# Reviewing a nanobody against a DUF7336 domain-containing protein

The target is a DUF7336 domain-containing protein from Bacillota.

Target sequence, possibly a single domain: MKIYALYHIYDDIVEEITYKQIKRIGYFKTKEECRDIIKIFKTYVGFRDYPESCFKIFEYEVGKEYWRKEFLP

Starting nanobody, numbered sequentially along the chain: EVQLVESGGGLVQAGGSLRLSCAASGFTFSNYDMYWYRQAPGKQRVVVASIDDDDFTLYSNSVKGRFTISRDNAKNTVYLQMNSLKPEDTAVYYCARETMIFGILLEHWGQGTQVTVSS

The two are predicted to dock like this:
């Protein structure tokens, strides 16, 4: 079973310090649901002034280990 | 080891075109979303295009209609076709792979390729 996490991620600069801003929007059963939410959220204050590619969808498989060598720098 | 190597940058006149390439290795390329970012001098690095494993694409408003992201999973390569280039497009362009694991963002970046658009 797969689940999809929808995030909004960008770098913000506050007093010359860069902070990565990460907002988790929700978890969904399909990528299509995530894309439908992007269409809505891209019009909201806090989202609409950022590139659409700041919306990011991550796939997770239930029962899979994610701390493997291939996912680390 | 995850490796991303950008190429195809250069000097081009306004109105011209360039095609960037990003060769990927060390991971199952076809399973990952891929991104192009750019960083202009004195500016923060910002995302300009993304493509997922289903070839769904998103673009920033500043490049929409002019840039096209694409991928070739047989060659483990992501491309950025840049048309109608403007001096404002001058930047170092980076290819990226991003993964979120238990609330931790893991990012891999290439070295970048310089694009310079002269007026």
């Amino acid at each position: 079973m797969k689940i999809y996490a929808l995030y909004h991620i960008y770098d913000d600069i506050v007093e010359e310090i860069t902070y990565k801003q990460i907002k988790r929007i929700g978890y969904f059963k399909t990528k299509e649901e995530c894309r439908d939410i992007i269409k809505i959220f891209k019009t909201y204050v806090g989202f609409r002034d950022y590139p659409e590619s700041c919306f990011k969808i991550f796939e997770y498989e239930v029962g899979k280990e994610y701390w493997r060598k291939e996912f680390l720098p | 080891e995850v490796q991303l190597v950008e190429s195809g940058g250069g000097l081009v006149q306004a109105g011209g075109s360039l095609r960037l390439s990003c060769a990927a290795s060390g991971f199952t390329f076809s399973n990952y979303d891929m991104y192009w970012y750019r960083q202009a001098p004195g500016k923060q690095r910002v995302v300009v295009a993304s493509i997922d494993d289903d070839d769904f694409t998103l673009y920033s408003n500043s490049v929409k209609g002019r840039f096209t992201i694409s991928r070739d999973n047989a060659k483990n390569t992501v491309y950025l076709q840049m048309n109608s280039l403007k001096p404002e497009d001058t930047a170092v362009y980076y290819c990226a792979r991003e993964t979120m694991i238990f609330g931790i963002l893991l990012e891999h970046w290439g070295q970048g390729t310089q694009v310079t658009v002269s007026s």

Every structure and effect described here comes from computational prediction rather than measurement.

## Design 1: aspartate 54 to tyrosine, leucine 105 to isoleucine, histidine 108 to valine

In the starting baseline, CDR2's Asp54 forms a salt bridge with target Arg35. In CDR3, Leu105 rests against target Ile9 and Lys20, while His108 has no steady partner. The variant is predicted to bind much less strongly than the baseline. Its placement is too uncertain to read contacts, though losing the charge pair may contribute.

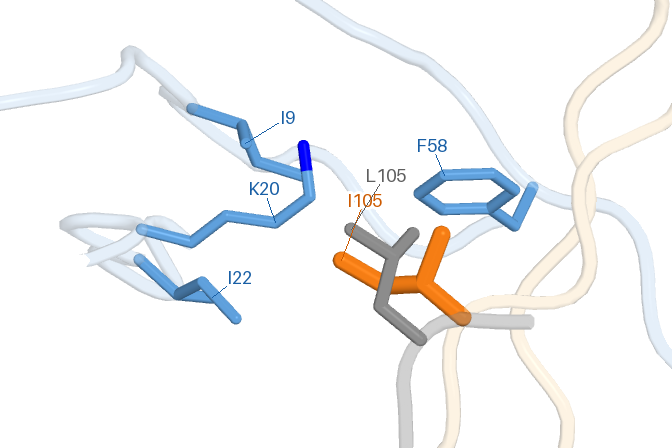
Leucine 105 to isoleucine near target Ile9 and Lys20, with the old side chain gray, the new orange and target residues blue. In every panel, a dashed line is a polar contact in that particular model; the text counts only contacts that most of the models share.

## Design 2: aspartate 54 to glutamine, glutamate 98 to tryptophan, isoleucine 101 to leucine

Binder Asp54 and CDR3's Glu98 pair with target Arg35 and Lys56 respectively, and CDR3's Ile101 touches target Tyr66 and Phe71. The edits weaken predicted binding. No reliable arrangement emerges; removing two salt bridges is a plausible cause.

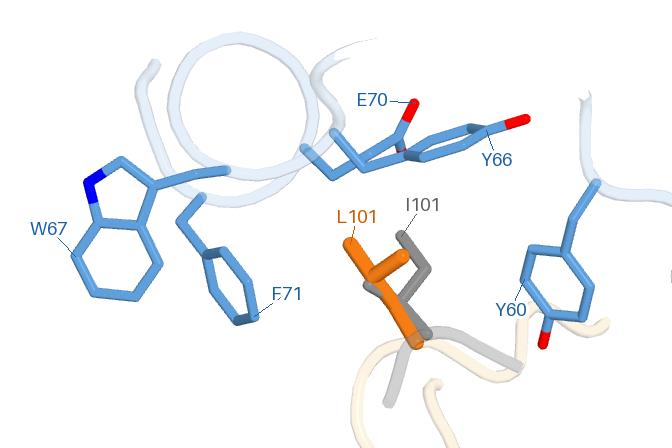
Isoleucine 101 to leucine near target Tyr66 and Phe71.

## Design 3: threonine 99 to glutamate, isoleucine 101 to leucine

In CDR3, Thr99 grazes target Phe58, and Ile101 lies against target Tyr66 and Phe71. Compared with the baseline, the edits produce tighter modelled binding, and both carry forward. Glu99 forms a salt bridge with target Arg68, which Leu101 also reaches while keeping both aromatic partners. Engaging that arginine probably helps.

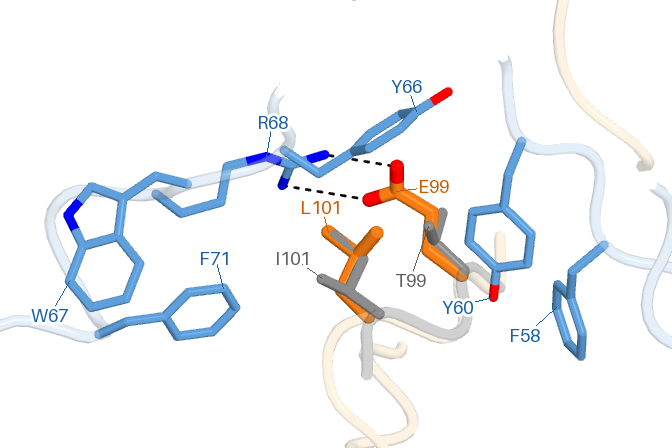
Threonine 99 to glutamate and isoleucine 101 to leucine around target Arg68.

## Design 4: aspartate 54 to serine, glutamate 98 to leucine

These binder acids complement target Arg35 and Lys56. For this variant, predicted binding is lower. Ser54 hardly reaches the arginine, and Leu98 meets the lysine without pairing its charge. Hydrogen bonds from binder Tyr37 and Ser50 to target Lys56 and Ser53 also disappear, suggesting a weakened polar network.

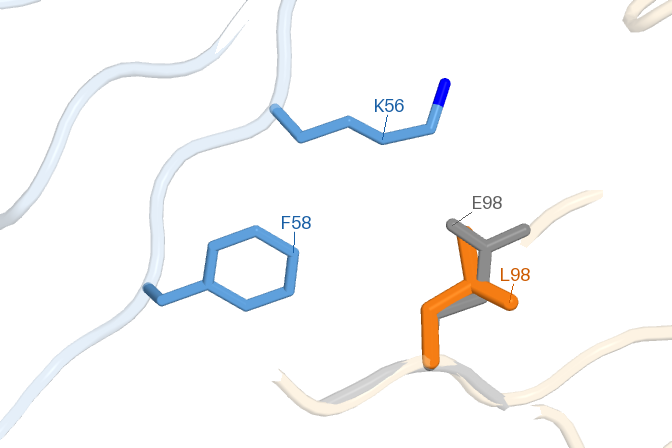
Glutamate 98 to leucine beside target Lys56 and Phe58.

## Design 5: phenylalanine 56 to tyrosine, glutamate 98 to aspartate, glutamate 99 to threonine

CDR2's Phe56 leans on target Arg35, while the binder's glutamates pair with target Lys56 and Arg68. All told, the variant is expected to bind more weakly. Tyr56 and Asp98 keep their partners, but Thr99 gives up the arginine. That loss may outweigh new contacts from binder Asp33 and Leu105 to target Lys31 and Ile22.

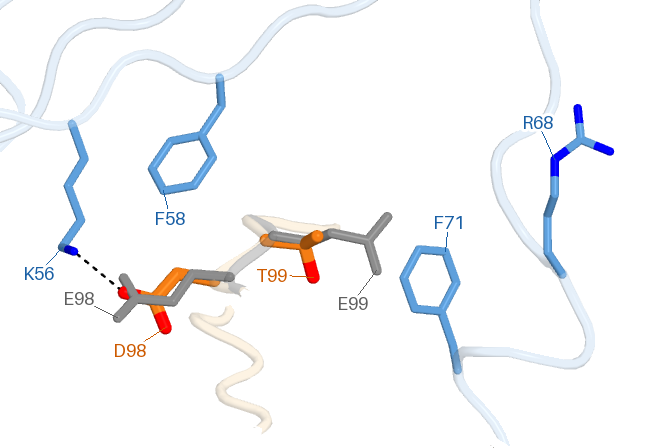
Glutamate 98 to aspartate and glutamate 99 to threonine near target Lys56 and Arg68.

## Design 6: aspartate 54 to tryptophan, tyrosine 59 to asparagine, methionine 100 to tyrosine

In CDR2, Asp54 pairs with target Arg35, and Tyr59 brushes target Glu52 and Ser53. CDR3's Met100 sits against target Tyr7 and Phe58, with a backbone hydrogen bond to Tyr60. The combination is a loss for predicted binding. Without a dependable model of the complex, the cause stays unresolved.

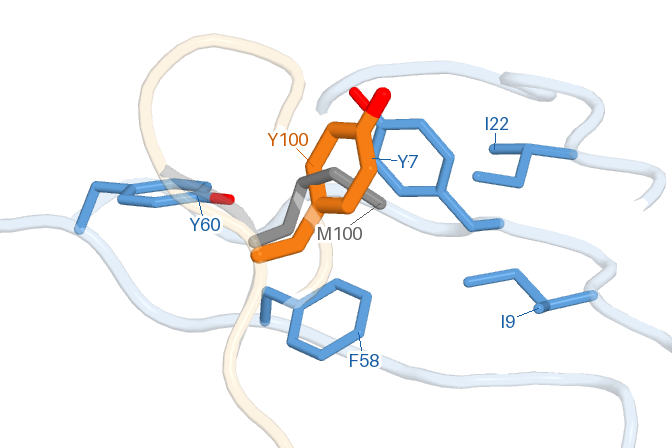
Methionine 100 to tyrosine among target Tyr7, Phe58 and Tyr60.

## Design 7: phenylalanine 56 to tyrosine, glutamate 98 to threonine, phenylalanine 102 to glycine

Binder Phe56 touches target Arg35, Glu98 pairs with target Lys56, and CDR3's Phe102 covers target Tyr66, Trp67 and Phe71. The variant is predicted to bind more strongly and becomes the baseline.

Tyr56 keeps its contact, Thr98 packs against target Lys56 and Phe58, and Gly102 only skims the aromatics. Binder Asp33 and Leu105 again gain target Lys31 and Ile22. Smaller residues may let CDR3 settle better, though no edit is isolated.

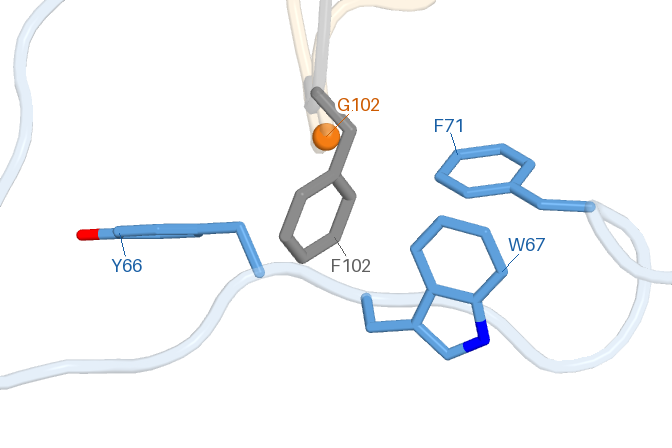
Phenylalanine 102 to glycine beside target Tyr66, Trp67 and Phe71.

## Design 8: tyrosine 56 to phenylalanine, threonine 98 to valine, leucine 105 to isoleucine

Binder Tyr56 contacts target Arg35, Thr98 meets target Lys56 and Phe58, and Leu105 spans target Ile9, Lys20 and Ile22. The edits weaken computed binding. All three replacements keep those partners, so their contacts explain little. Binder Leu106 does lose target Phe71, and the two missing hydroxyls might also matter.

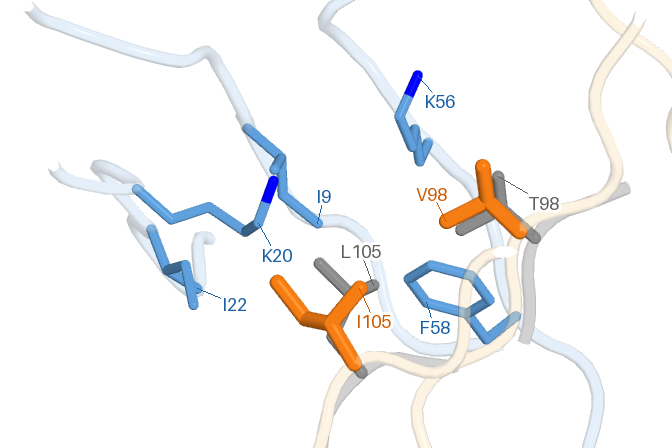
Threonine 98 to valine and leucine 105 to isoleucine near target Lys56, Phe58 and Ile9.

## Design 9: aspartate 33 to alanine, leucine 106 to isoleucine

CDR1's Asp33 forms a salt bridge with target Lys31, and CDR3's Leu106 touches target Phe71. The edits produce tighter predicted binding than the baseline, and both carry forward. Ala33 has no steady contact, while Ile106 keeps its partner. The contacts do not explain the gain; possibly Asp33 is surplus, since binder Asp52 and Asp53 pair with the same lysine.

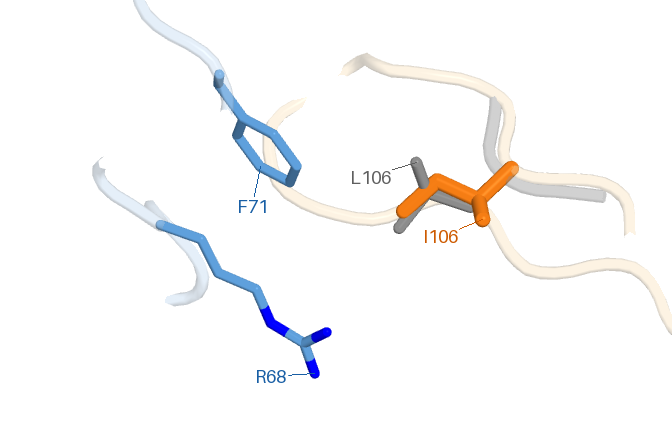
Leucine 106 to isoleucine near target Arg68 and Phe71.

## Design 10: tyrosine 35 to asparagine, tyrosine 56 to phenylalanine, isoleucine 104 to leucine

CDR1's Tyr35, CDR2's Tyr56 and CDR3's Ile104 rest on target Lys56, Arg35 and Phe71 respectively. For these edits, modelled binding is much lower. Phe56 and Leu104 keep their partners, and Asn35 hydrogen-bonds to the lysine. However, binder Tyr37 and Ser50 lose their hydrogen bonds to the target, suggesting that the Tyr35 ring supports that network.

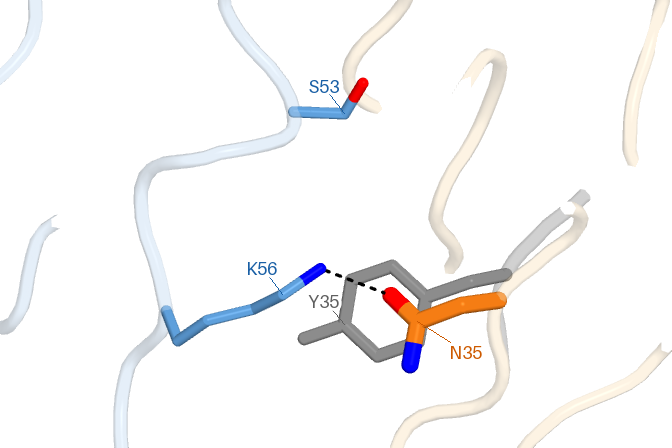
Tyrosine 35 to asparagine beside target Ser53 and Lys56.

## Design 11: leucine 101 to isoleucine, leucine 105 to isoleucine

Binder Leu101 lies against target Tyr66 and Phe71, and Leu105 against target Ile9, Lys20 and Ile22. Overall, the variant is predicted to bind about the same, and the baseline stays. Both isoleucines retain these contacts; Ile101 adds target Arg68, while binder Ile106 loses target Phe71. Either isomer seems to fit these largely nonpolar patches.

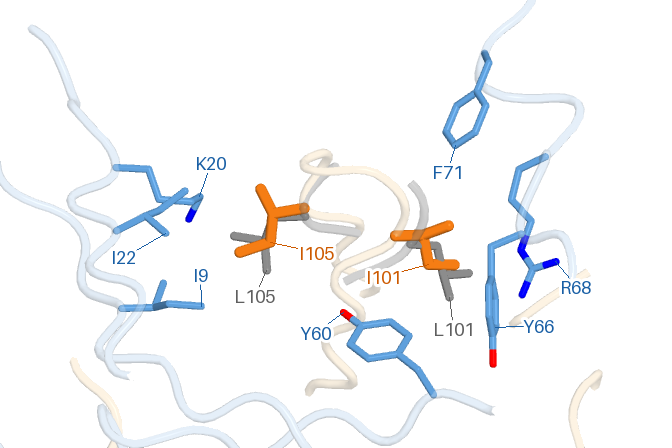
Leucines 101 and 105 to isoleucine near target Tyr66, Phe71 and Ile9.

## Design 12: aspartate 54 to glutamate, threonine 98 to serine

Binder Asp54 pairs with target Arg35, and Thr98 touches target Lys56 and Phe58. The edits are a loss for expected binding. The longer Glu54 keeps its bridge but approaches target Glu32, and Ser98 retains only the phenylalanine. Binder Asp52 also loses its bridge to target Lys31. Charge repulsion and thinner packing may both contribute.

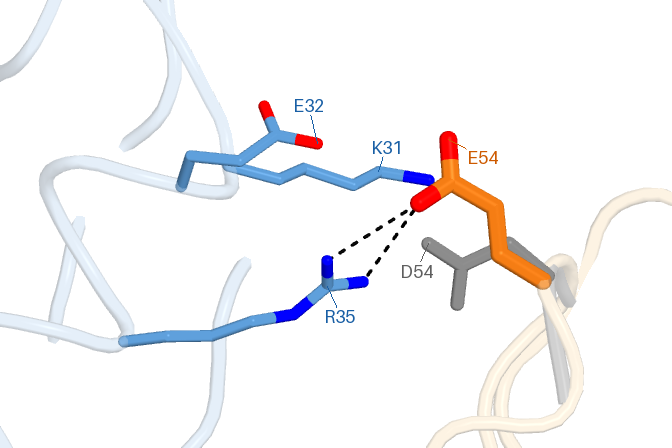
Aspartate 54 to glutamate near target Lys31, Glu32 and Arg35.

## Design 13: tyrosine 35 to glutamate, serine 50 to histidine, aspartate 52 to glutamate

Binder Tyr35 leans on target Lys56. In CDR2, Ser50 hydrogen-bonds to target Ser53, and Asp52 bridges target Lys31 and Arg35. The variant is predicted to bind far less strongly than the baseline.

Glu35 gains a salt bridge to target Lys56, but His50 loses the hydrogen bonds and Glu52 loses the arginine. Binder Leu58 also drops its backbone bond to target Ser53. The larger CDR2 residues may disrupt a close fit.

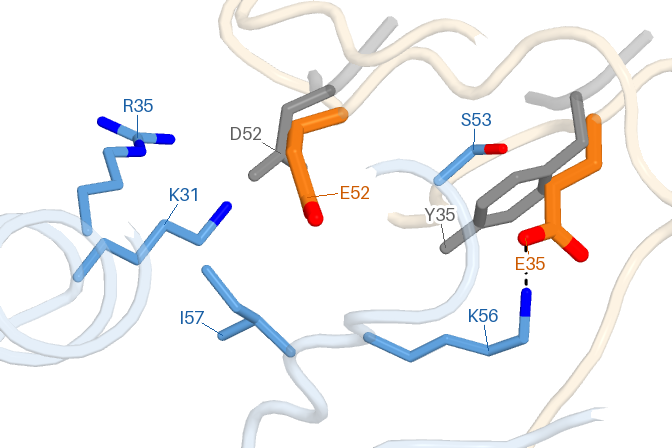
Tyrosine 35 and aspartate 52 to glutamate near target Lys56, Lys31 and Arg35.

## Design 14: aspartate 54 to glycine, isoleucine 104 to tryptophan, glutamate 107 to methionine

Binder Asp54 and CDR3's Glu107 pair with target Arg35 and Lys20, while Ile104 touches target Phe71. The edits sharply weaken predicted binding. The nanobody cannot be placed reliably, so lost charges and added bulk are only possible causes.

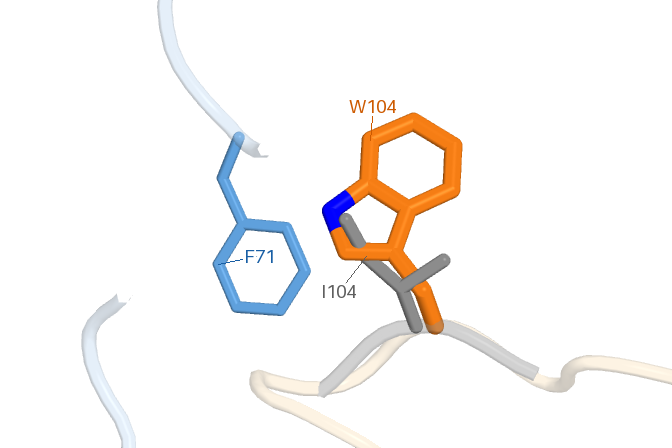
Isoleucine 104 to tryptophan beside target Phe71.

## Design 15: threonine 98 to phenylalanine, methionine 100 to tryptophan

Binder Thr98 contacts target Lys56 and Phe58, and Met100 engages target Tyr7, Phe58 and Tyr60. Against the baseline, the edits produce much looser modelled binding. Both rings find packing partners, but the backbone bond to target Tyr60 disappears, and binder Leu101 and Ile106 lose target Tyr66 and Phe71 respectively. The bulk probably displaces CDR3.

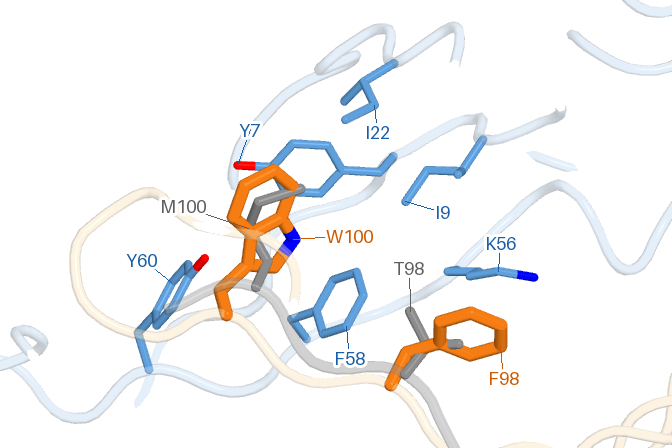
Threonine 98 to phenylalanine and methionine 100 to tryptophan around target Phe58 and Tyr60.

## Design 16: methionine 100 to leucine, glycine 102 to leucine, leucine 105 to phenylalanine

Binder Met100 engages target Tyr7, Phe58 and Tyr60; Gly102 skims target Tyr66 and Trp67; Leu105 spans target Ile9, Lys20 and Ile22. For this combination, predicted binding is lower. Leu100 preserves its contacts, and Leu102 adds aromatic packing. Phe105 trades target Ile22 for Lys56 and Phe58, both of which binder Thr98 loses, suggesting competition for space.

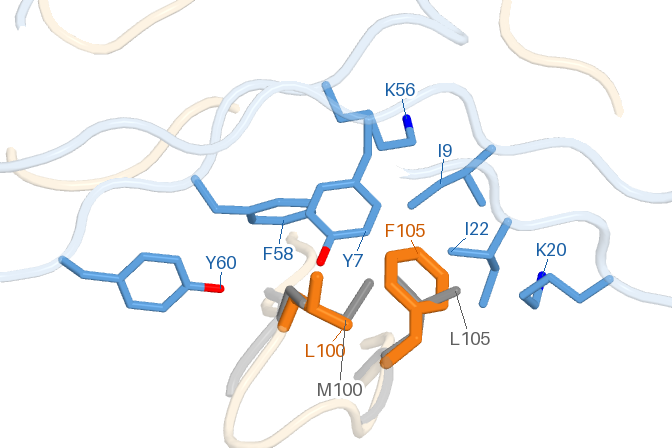
Methionine 100 to leucine and leucine 105 to phenylalanine near target Tyr7, Lys56 and Phe58.

## The resulting nanobody and the target's preferences

Design 9 is the best overall, with far stronger predicted binding than the start and a moderately confident interface. It carries Ala33, Tyr56, Thr98, Glu99, Leu101, Gly102 and Ile106.

Final sequence: EVQLVESGGGLVQAGGSLRLSCAASGFTFSNYAMYWYRQAPGKQRVVVASIDDDDYTLYSNSVKGRFTISRDNAKNTVYLQMNSLKPEDTAVYYCARTEMLGGILIEHWGQGTQVTVSS

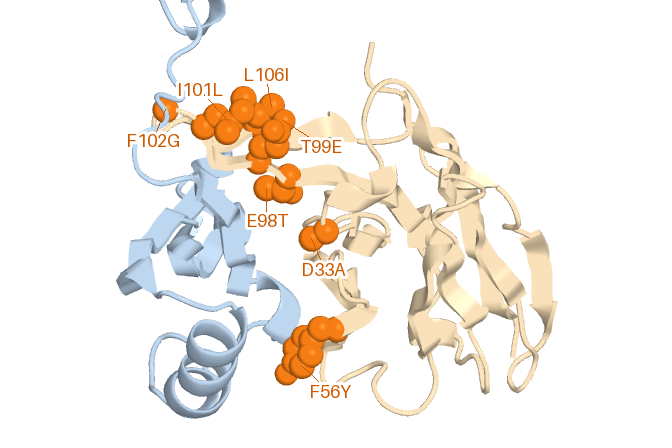
The final complex, with the target pale blue, the binder pale orange and changed side chains as orange spheres.

The predictions favor binder aspartates at 52 and 54 facing the target's helical Lys31 and Arg35. Every design replacing Asp54 fares worse, though always alongside other edits. They also favor keeping binder Tyr35, framework Tyr37, Ser50 and Leu58 around target Lys56 and Ser53.

In CDR3, the predictions favor compact threonine at 98 and a nonaromatic residue at 100 that preserves the backbone bond to target Tyr60. Leucine or isoleucine suits 101, 104 and 106 near target Phe71, and 105 near target Ile9, while glycine suffices at 102. Binder Glu107 complements target Lys20. Glu99 is less certain, as its bridge to target Arg68 is not among the final contacts.

The predictions argue against stripping or lengthening the CDR2 acids, disturbing the hydrogen bonds to target Ser53, and crowding positions 98, 100 and 105 with aromatic rings.